The site on plant SNARE 13-like posed a problem of mixed chemistry: helices lined with lysine and arginine, hydrophobic side chains scattered among them, and a loop-rich tail. A binder had to cover the greasy spots while accommodating the charges beside them.

Target sequence: MASELQMSPQLEQIDGEIHDNFRALANGFQKLDKIKDPNRQSKQLEELTGKMRECKRLIKEFDRELKDEESGNSPEINKQLNERKQSLIKELNSYVALRKTYMSSLGNKRVELFDMGPGGSDPAAEDNVQMASCEI

Starting binder: SSVEELVEEFKQYLEDQLEFVIDEEQAEAMIAKYREVPGRLLRRLRRQGVSDERLEEINRELAEFFREKLEESMREDQ

A model of the two together, with the target as the first chain:
């Protein structure tokens, strides 16, 4: 158990802070289901968004520390640390998706106006406006 | 104006959608998802009478905004 992934004390501290935030997010979204007042729901959702921003900051910090340690680690340890990073990103993304469902449920105008994907569900069959793709 | 307000609301929507992108894998997923980013907005504006010339201008503006915010979200010094 204790030796499945070897992390430096600094990485372990960052990882622990991330998991503390994930626990707070899980609890906060469960509380959100029980709030009846739309204004209180919106305020709670903003607080959860702040915790999600903190998670993003911490994951970036984890990635920076991982990269600083990279030359001193075996390739296998670096692979495992990168897999840990991807797991953290995946869990944050689950809260991003959950937040989006609550925003839609609360009638968020941006979500309702713009659809989640390109092309939208707009019934306009005309194609006179050529849709430029975003080229990154 | 109503047009400018819709464009600004769409920019806020894009910024919200891009805020939690951390790495290149997520960025590529967002690019693929939003390849035709302005589609729904542009069709709505056209129904409101916005000229094709203005729609093209808005499209370019939104594409540049998308690129800028995506790069900003991924920047290491954040």
């Amino acid at each position: 158990m204790a030796s499945e992934l070897q992390m430096s004390p600094q990485l372990e501290q960052i990882d622990g802070e991330i998991h503390d935030n994930f626990r707070a997010l899980a609890n906060g979204f469960q509380k959100l289901d029980k709030i009846k007042d739309p204004n209180r729901q919106s305020k709670q959702l903003e607080e959860l968004t702040g915790k999600m921003r903190e998670c993003k900051r911490l994951i970036k910090e984890f990635d920076r520390e991982l990269k600083d340690e990279e030359s001193g680690n075996s390739p296998e340890i670096n692979k495992q640390l990168n897999e840990r990073k991807q797991s953290l990103i995946k869990e944050l993304n689950s809260y991003v998706a959950l937040r989006k469902t609550y925003m839609s449920s609360l009638g968020n105008k941006r979500v309702e106006l713009f659809d989640m994907g390109p092309g939208g569900s707009d019934p306009a069959a005309e194609d006179n406006v050529q849709m430029a793709s975003c080229e990154i | 104006s109503s047009v400018e307000e819709l464009v600004e609301e769409f920019k806020q929507y894009l910024e919200d959608q891009l805020e939690f992108v951390i790495d290149e894998e997520q960025a590529e997923a967002m690019i693929a998802k939003y390849r035709e980013v302005p589609g729904r907005l542009l069709r709505r504006l056209r129904r409101q009478g916005v000229s094709d010339e203005r729609l093209e201008e808005i499209n370019r503006e939104l594409a540049e905004f998308f690129r800028e915010k995506l790069e900003e979200s991924m920047r290491e010094d954040q």

All structures and outcomes were computed rather than measured, with each effect inferred by comparing predicted interfaces. Every variant was built on, and compared with, the best design so far, called the template.

## Variant 1

The variant with F to Y at position 20, E to N at position 36 and A to I at position 63 behaved, in prediction, as a severely compromised binder. No reliable pose emerged. The binder's loop residue F20 had nestled among target M52, R53, K56 and V96, whereas E36 and A63 made little or no contact. A hydroxyl may have suited that niche poorly, but three changes shared the blame.

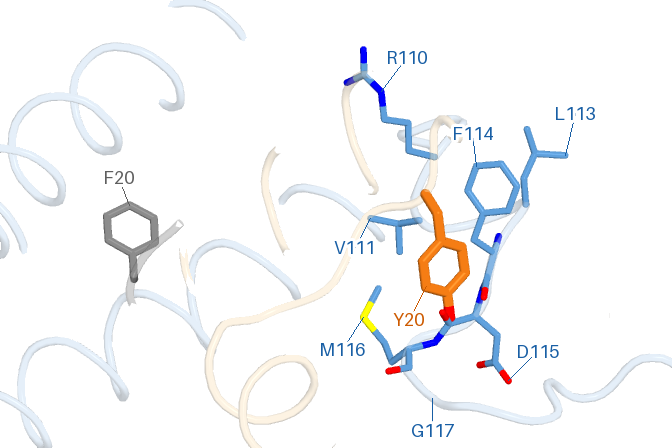
F to Y at position 20, overlaid on the template's pose with target R110, L113 and F114; the old side chain is gray, the new one orange and the target blue. Here and below, any dashes link polar atoms that lie close in one sampled model; the description keeps to bonds found in a majority of the models.

## Variant 2

With R to I at position 46 and R to P at position 67, predicted engagement of the target waned sharply. The complex could not be modelled with confidence. Binder R46 had only grazed target N128, while R67 had hydrogen-bonded to the backbone of target E135. Proline cannot donate that bond and probably disrupted helix 3.

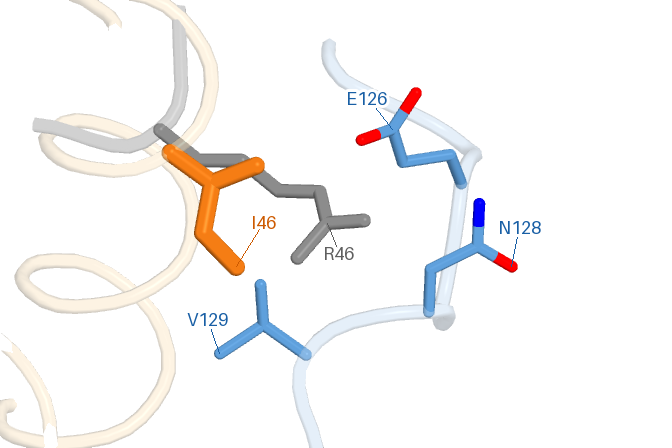
R to I at position 46, overlaid on the template's pose with target E126, N128 and V129.

## Variant 3

Given E to W at position 19 and N to M at position 59, the variant was expected to roughly equal the template in binding. Binder W19 gave up a salt bridge with target R53 to lie against M52 and R53, keeping the backbone hydrogen bond to K56. Position 59 moved from target A132 to V129 and M131 as the pose shifted. Added hydrophobic contact may have offset the lost charge pairing, and the template stayed.

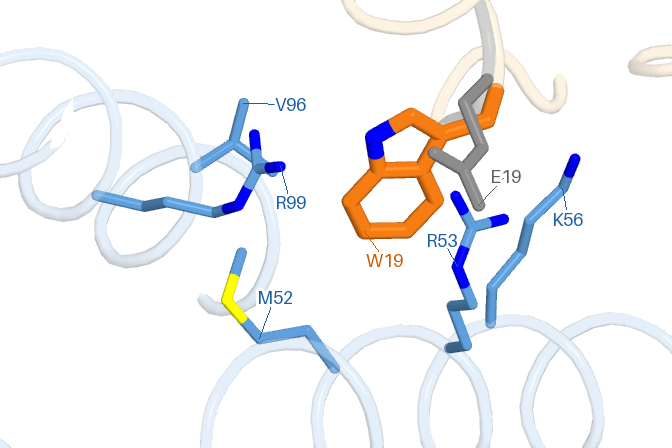
E to W at position 19, with target M52, R53 and K56.

## Variant 4

With F to Y at position 20 and L to F at position 42, the model predicted the binder would bind worse. Binder Y20 touched the same target residues as F20. On helix 2, F42 rested against target V129, where leucine had only brushed M131, and the pose shifted. These contacts did not explain the loss, though tyrosine at position 20 had now appeared in two losing variants.

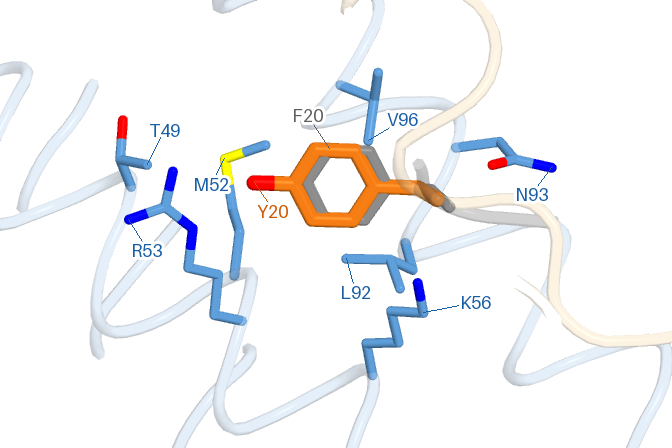
F to Y at position 20, with target M52, R53, K56 and V96.

## Variant 5

The variant with R to Y at position 40 and S to E at position 73 behaved computationally as a binder about equivalent to the template. In a shifted pose, binder Y40 settled against target L113 and M116, where arginine had made only glancing contacts. On helix 3, E73 replaced serine's hydrogen bonds to target K56 with a salt bridge and kept the backbone bond to K60. Both looked chemically sensible, but neither was carried forward.

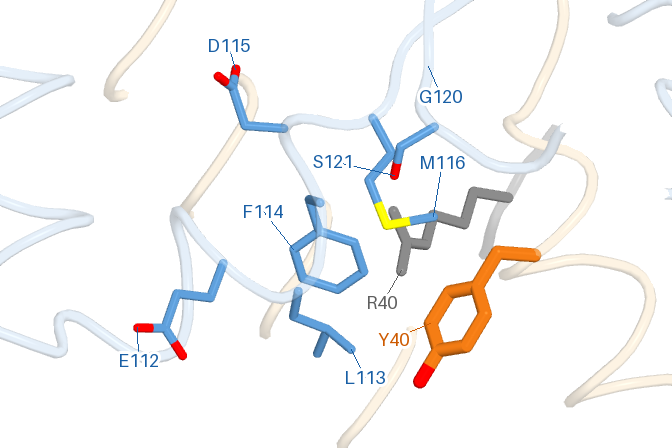
R to Y at position 40, with target L113, F114 and M116.

## Variant 6

After F to M at position 20 and Y to K at position 34, modelled engagement fell steeply. No trustworthy pose remained. Flexible methionine may have filled the niche by target M52 and V96 less well than a flat ring. Binder Y34 had no consistent target contact, so lysine there could instead have disturbed the binder's own fold.

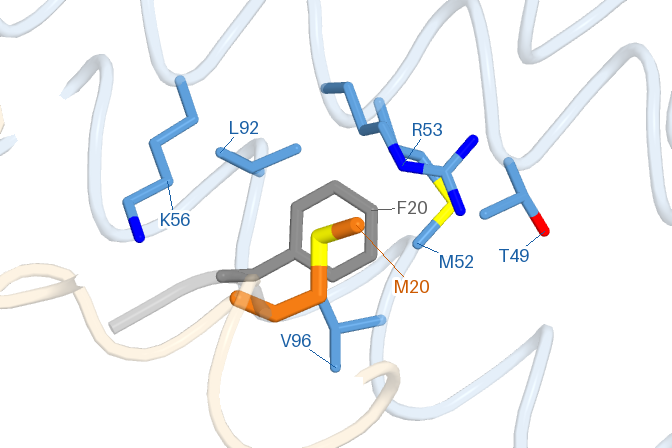
F to M at position 20, with target M52, R53, K56 and V96.

## Variant 7

Given R to E at position 47 and S to A at position 73, the variant was expected to bind about as well as the template, which stayed. Binder position 47 lost a faint contact with target D122. A73 lacked serine's side-chain hydrogen bond to target K56 but kept the backbone bonds to K56 and K60, suggesting the hydroxyl was dispensable. The pose shifted, and binder D16 lost its salt bridge with target R110.

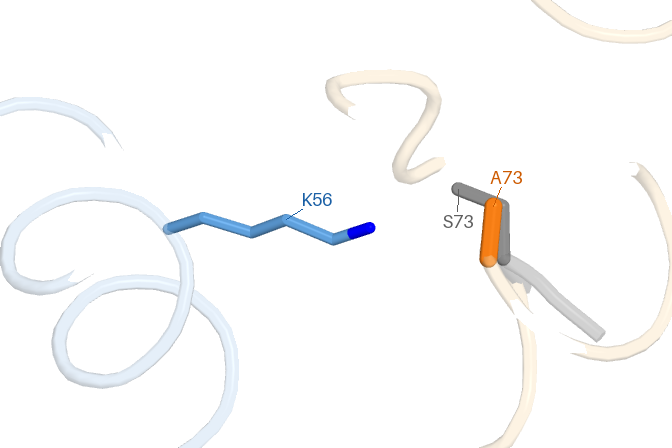
S to A at position 73, with target K56.

## Variant 8

With L to D at position 6 and E to I at position 9, binding was predicted to be far worse. The model found no dependable pose. On helix 1, binder L6 had skimmed target L113 and F114, while E9 paired with R110 and leaned on F114. Putting a carboxylate beside that hydrophobic patch was plausibly costly, although isoleucine may have contributed.

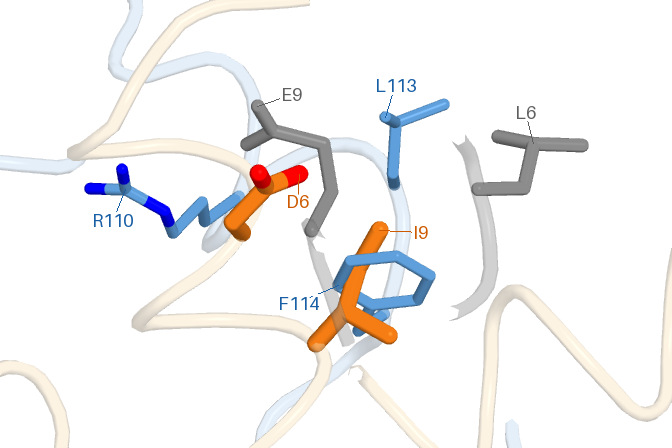
L to D at position 6 and E to I at position 9, overlaid on the template's pose with target R110, L113 and F114.

## Variant 9

The variant with R to M at position 40 and L to D at position 70 was modelled as a badly compromised binder. Its placement on the target was uncertain. Binder R40 had only lightly touched the stretch from target L113 to D122, and tyrosine had been tolerated there. L70 had no regular target contact, so I suspected that aspartate had destabilized the binder's core.

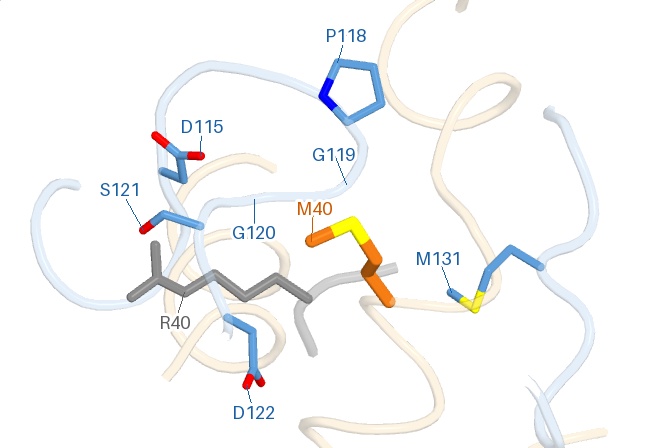
R to M at position 40, overlaid on the template's pose with target D115, S121 and D122.

## Variant 10

With F to W at position 66 and R to W at position 75, predicted engagement waned. The pose shifted, and binder position 66 left target I136 for M131 and C134. In the terminal loop, W75 lay across target I59, K60 and D63, where arginine had made a backbone hydrogen bond to K60. Binder D23 also lost its bond to target Q86. The bulky rings may have won new contacts by displacing a better arrangement.

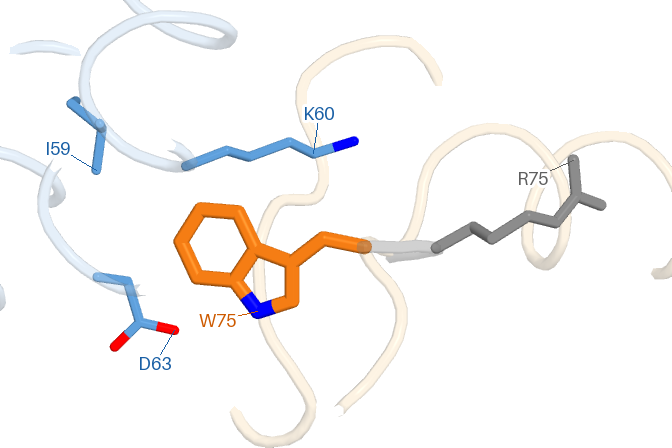
R to W at position 75, with target I59, K60 and D63.

## Variant 11

Given E to L at position 9 and I to K at position 31, the variant was expected to surpass the template in binding. Binder L9 surrendered the salt bridge with target R110 but stayed against F114, a natural partner for leucine. Position 31 remained marginal, grazing target C134 instead of I136. Binder Q12 gained a hydrogen bond to target R110, and E76 a salt bridge with target K56. Leucine seemed the likelier cause, though it was not tested alone. Both changes entered the template.

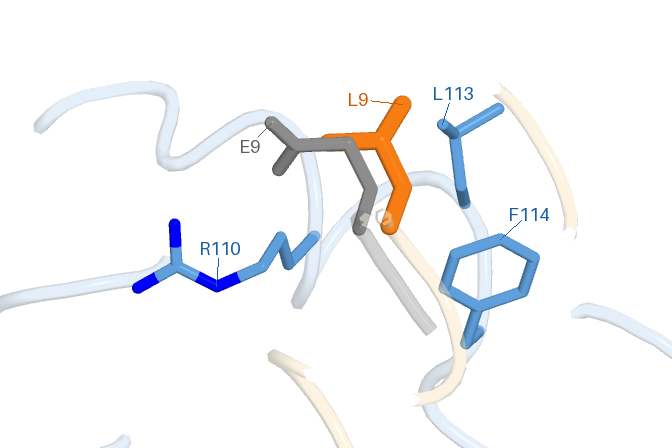
E to L at position 9, with target R110, L113 and F114.

## Variant 12

With L to I at position 9, Y to E at position 34 and R to H at position 67, the binder was predicted to bind worse. Binder I9 touched target R110 and L113 as well as F114, but the Q12 and E76 interactions just gained disappeared. E34 lost tyrosine's contact with target M116 in this template, and position 67 had no stable contact before or after. Losing the ring or putting a beta-branched residue in helix 1 could have been responsible.

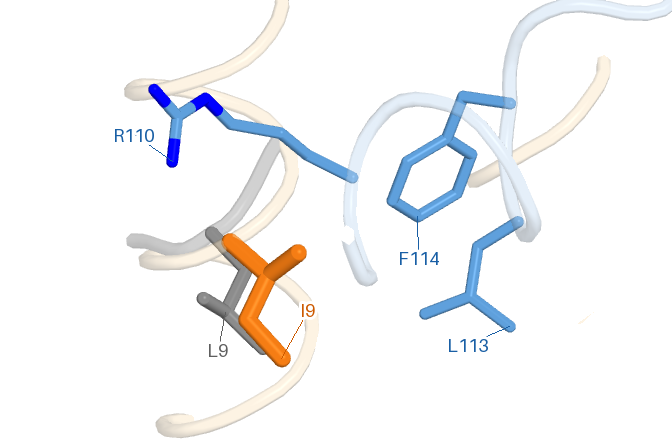
L to I at position 9, with target R110, L113 and F114.

## Variant 13

The variant with Q to E at position 17, P to A at position 38 and N to D at position 59 behaved as an improved binder in the model. Binder E17 turned a hydrogen bond with target K100 into a salt bridge, despite sitting near the like-charged target D115. A38 lost proline's contact with target M116 but may have steadied helix 2. D59 traded a hydrogen bond to the target's Q130 backbone for bonds to the S133 and C134 backbone, which suits a carboxylate, and rested against A132 and C134. Binder K33 also gained a salt bridge with target D115. All three changes were kept, their contributions unresolved.

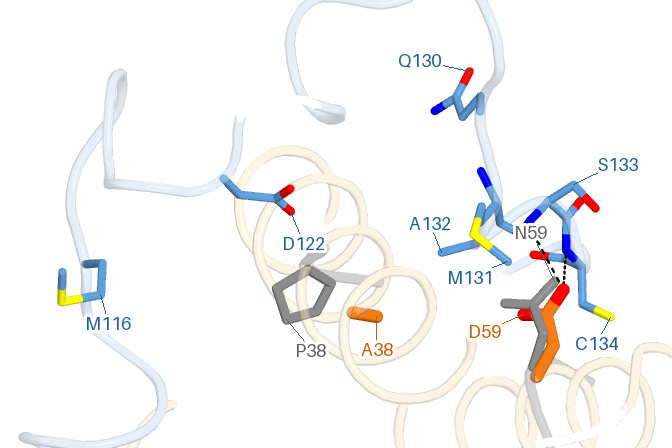
N to D at position 59 and P to A at position 38, with target M116, A132, S133 and C134.

## Variant 14

After L to V at position 18, G to P at position 39 and S to A at position 73, computed engagement persisted essentially unchanged. Binder position 18 stayed out of regular contact, and P39 lost only fleeting contacts with target M131 and A132. A73 again preserved the backbone bonds to target K56 and K60, supporting the idea that the main chain did the work there. The template stayed.

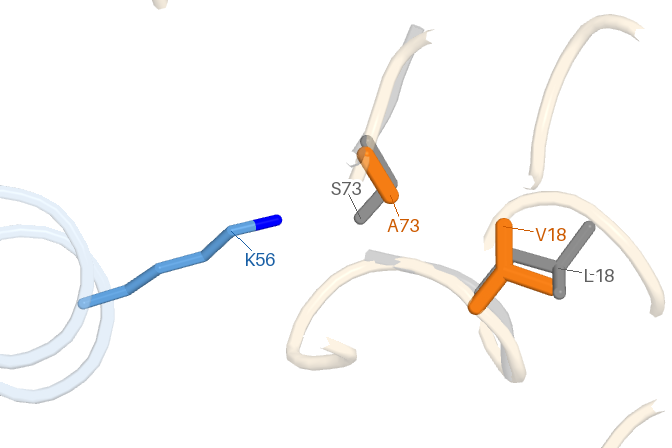
S to A at position 73 and L to V at position 18, with target K56.

## Variant 15

Given D to N at position 16 and Y to I at position 34, the variant was expected to fall short of the template in binding. Neutral N16 only brushed target R110, with which binder D16 had formed a salt bridge. I34 kept tyrosine's contact with target I136. The lost charge was an obvious suspect, but variant 7 had tolerated losing that bridge, and every replacement of Y34 had accompanied a decline.

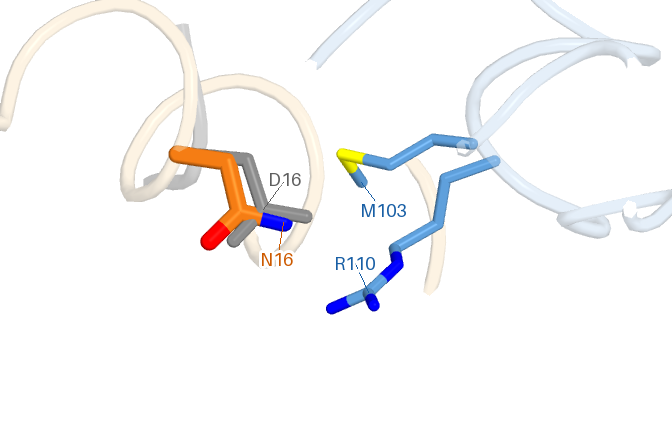
D to N at position 16, with target M103 and R110.

## Variant 16

With E to W at position 17 and Q to D at position 26, binding was predicted to be worse. Binder W17 made only slight contact with target K100, forfeiting the salt bridge, while D26 retained the hydrogen bond to target N93. Position 17 therefore looked the likelier culprit, since a large ring apparently could not replace a polar partner for lysine.

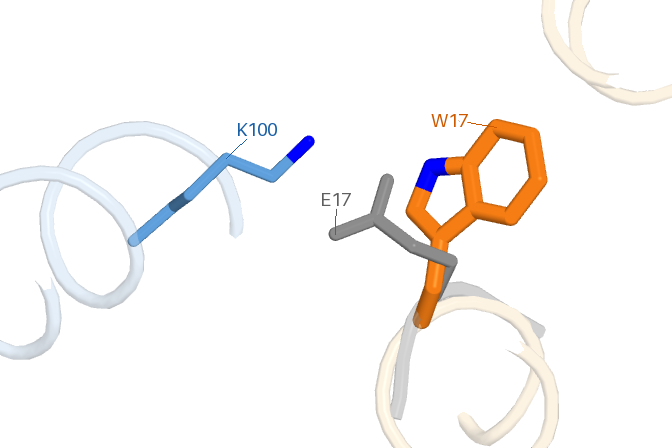
E to W at position 17, with target K100.

## The final design

The best design was variant 13, which carried L9, E17, K31, A38 and D59. It had a confidently modelled interface and was predicted to bind better than the starting binder.

Final sequence: SSVEELVELFKQYLEDELEFVIDEEQAEAMKAKYREVAGRLLRRLRRQGVSDERLEEIDRELAEFFREKLEESMREDQ

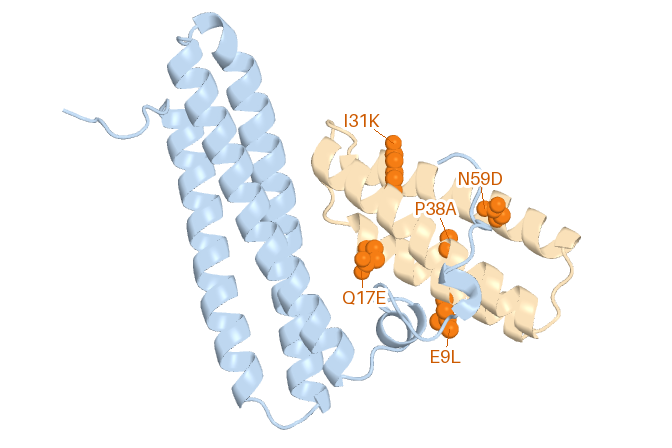
The final complex, with the target pale blue, the binder pale orange and side chains that differ from the start as orange spheres.

The predictions favored hydrophobic cover for target F114 from binder L6, L9, F10 and Y13, and phenylalanine at position 20 beside target M52 and V96. Around these, they favored acidic D16 and E17 facing target R110 and K100. Along the target's tail, the preferred design used D59 for backbone hydrogen bonds, Y34 and F66 against target I136, and helix 2 arginines against target D122. Positions 19 and 73, which bonded through their backbones, were more forgiving.

Since changes always came in groups, the warnings were inferences too. The predictions argued against replacing F20 or Y34, putting aspartate in place of L6 or L70, placing proline at position 67, and adding tryptophan at positions 17, 66 or 75 merely to enlarge the contact surface.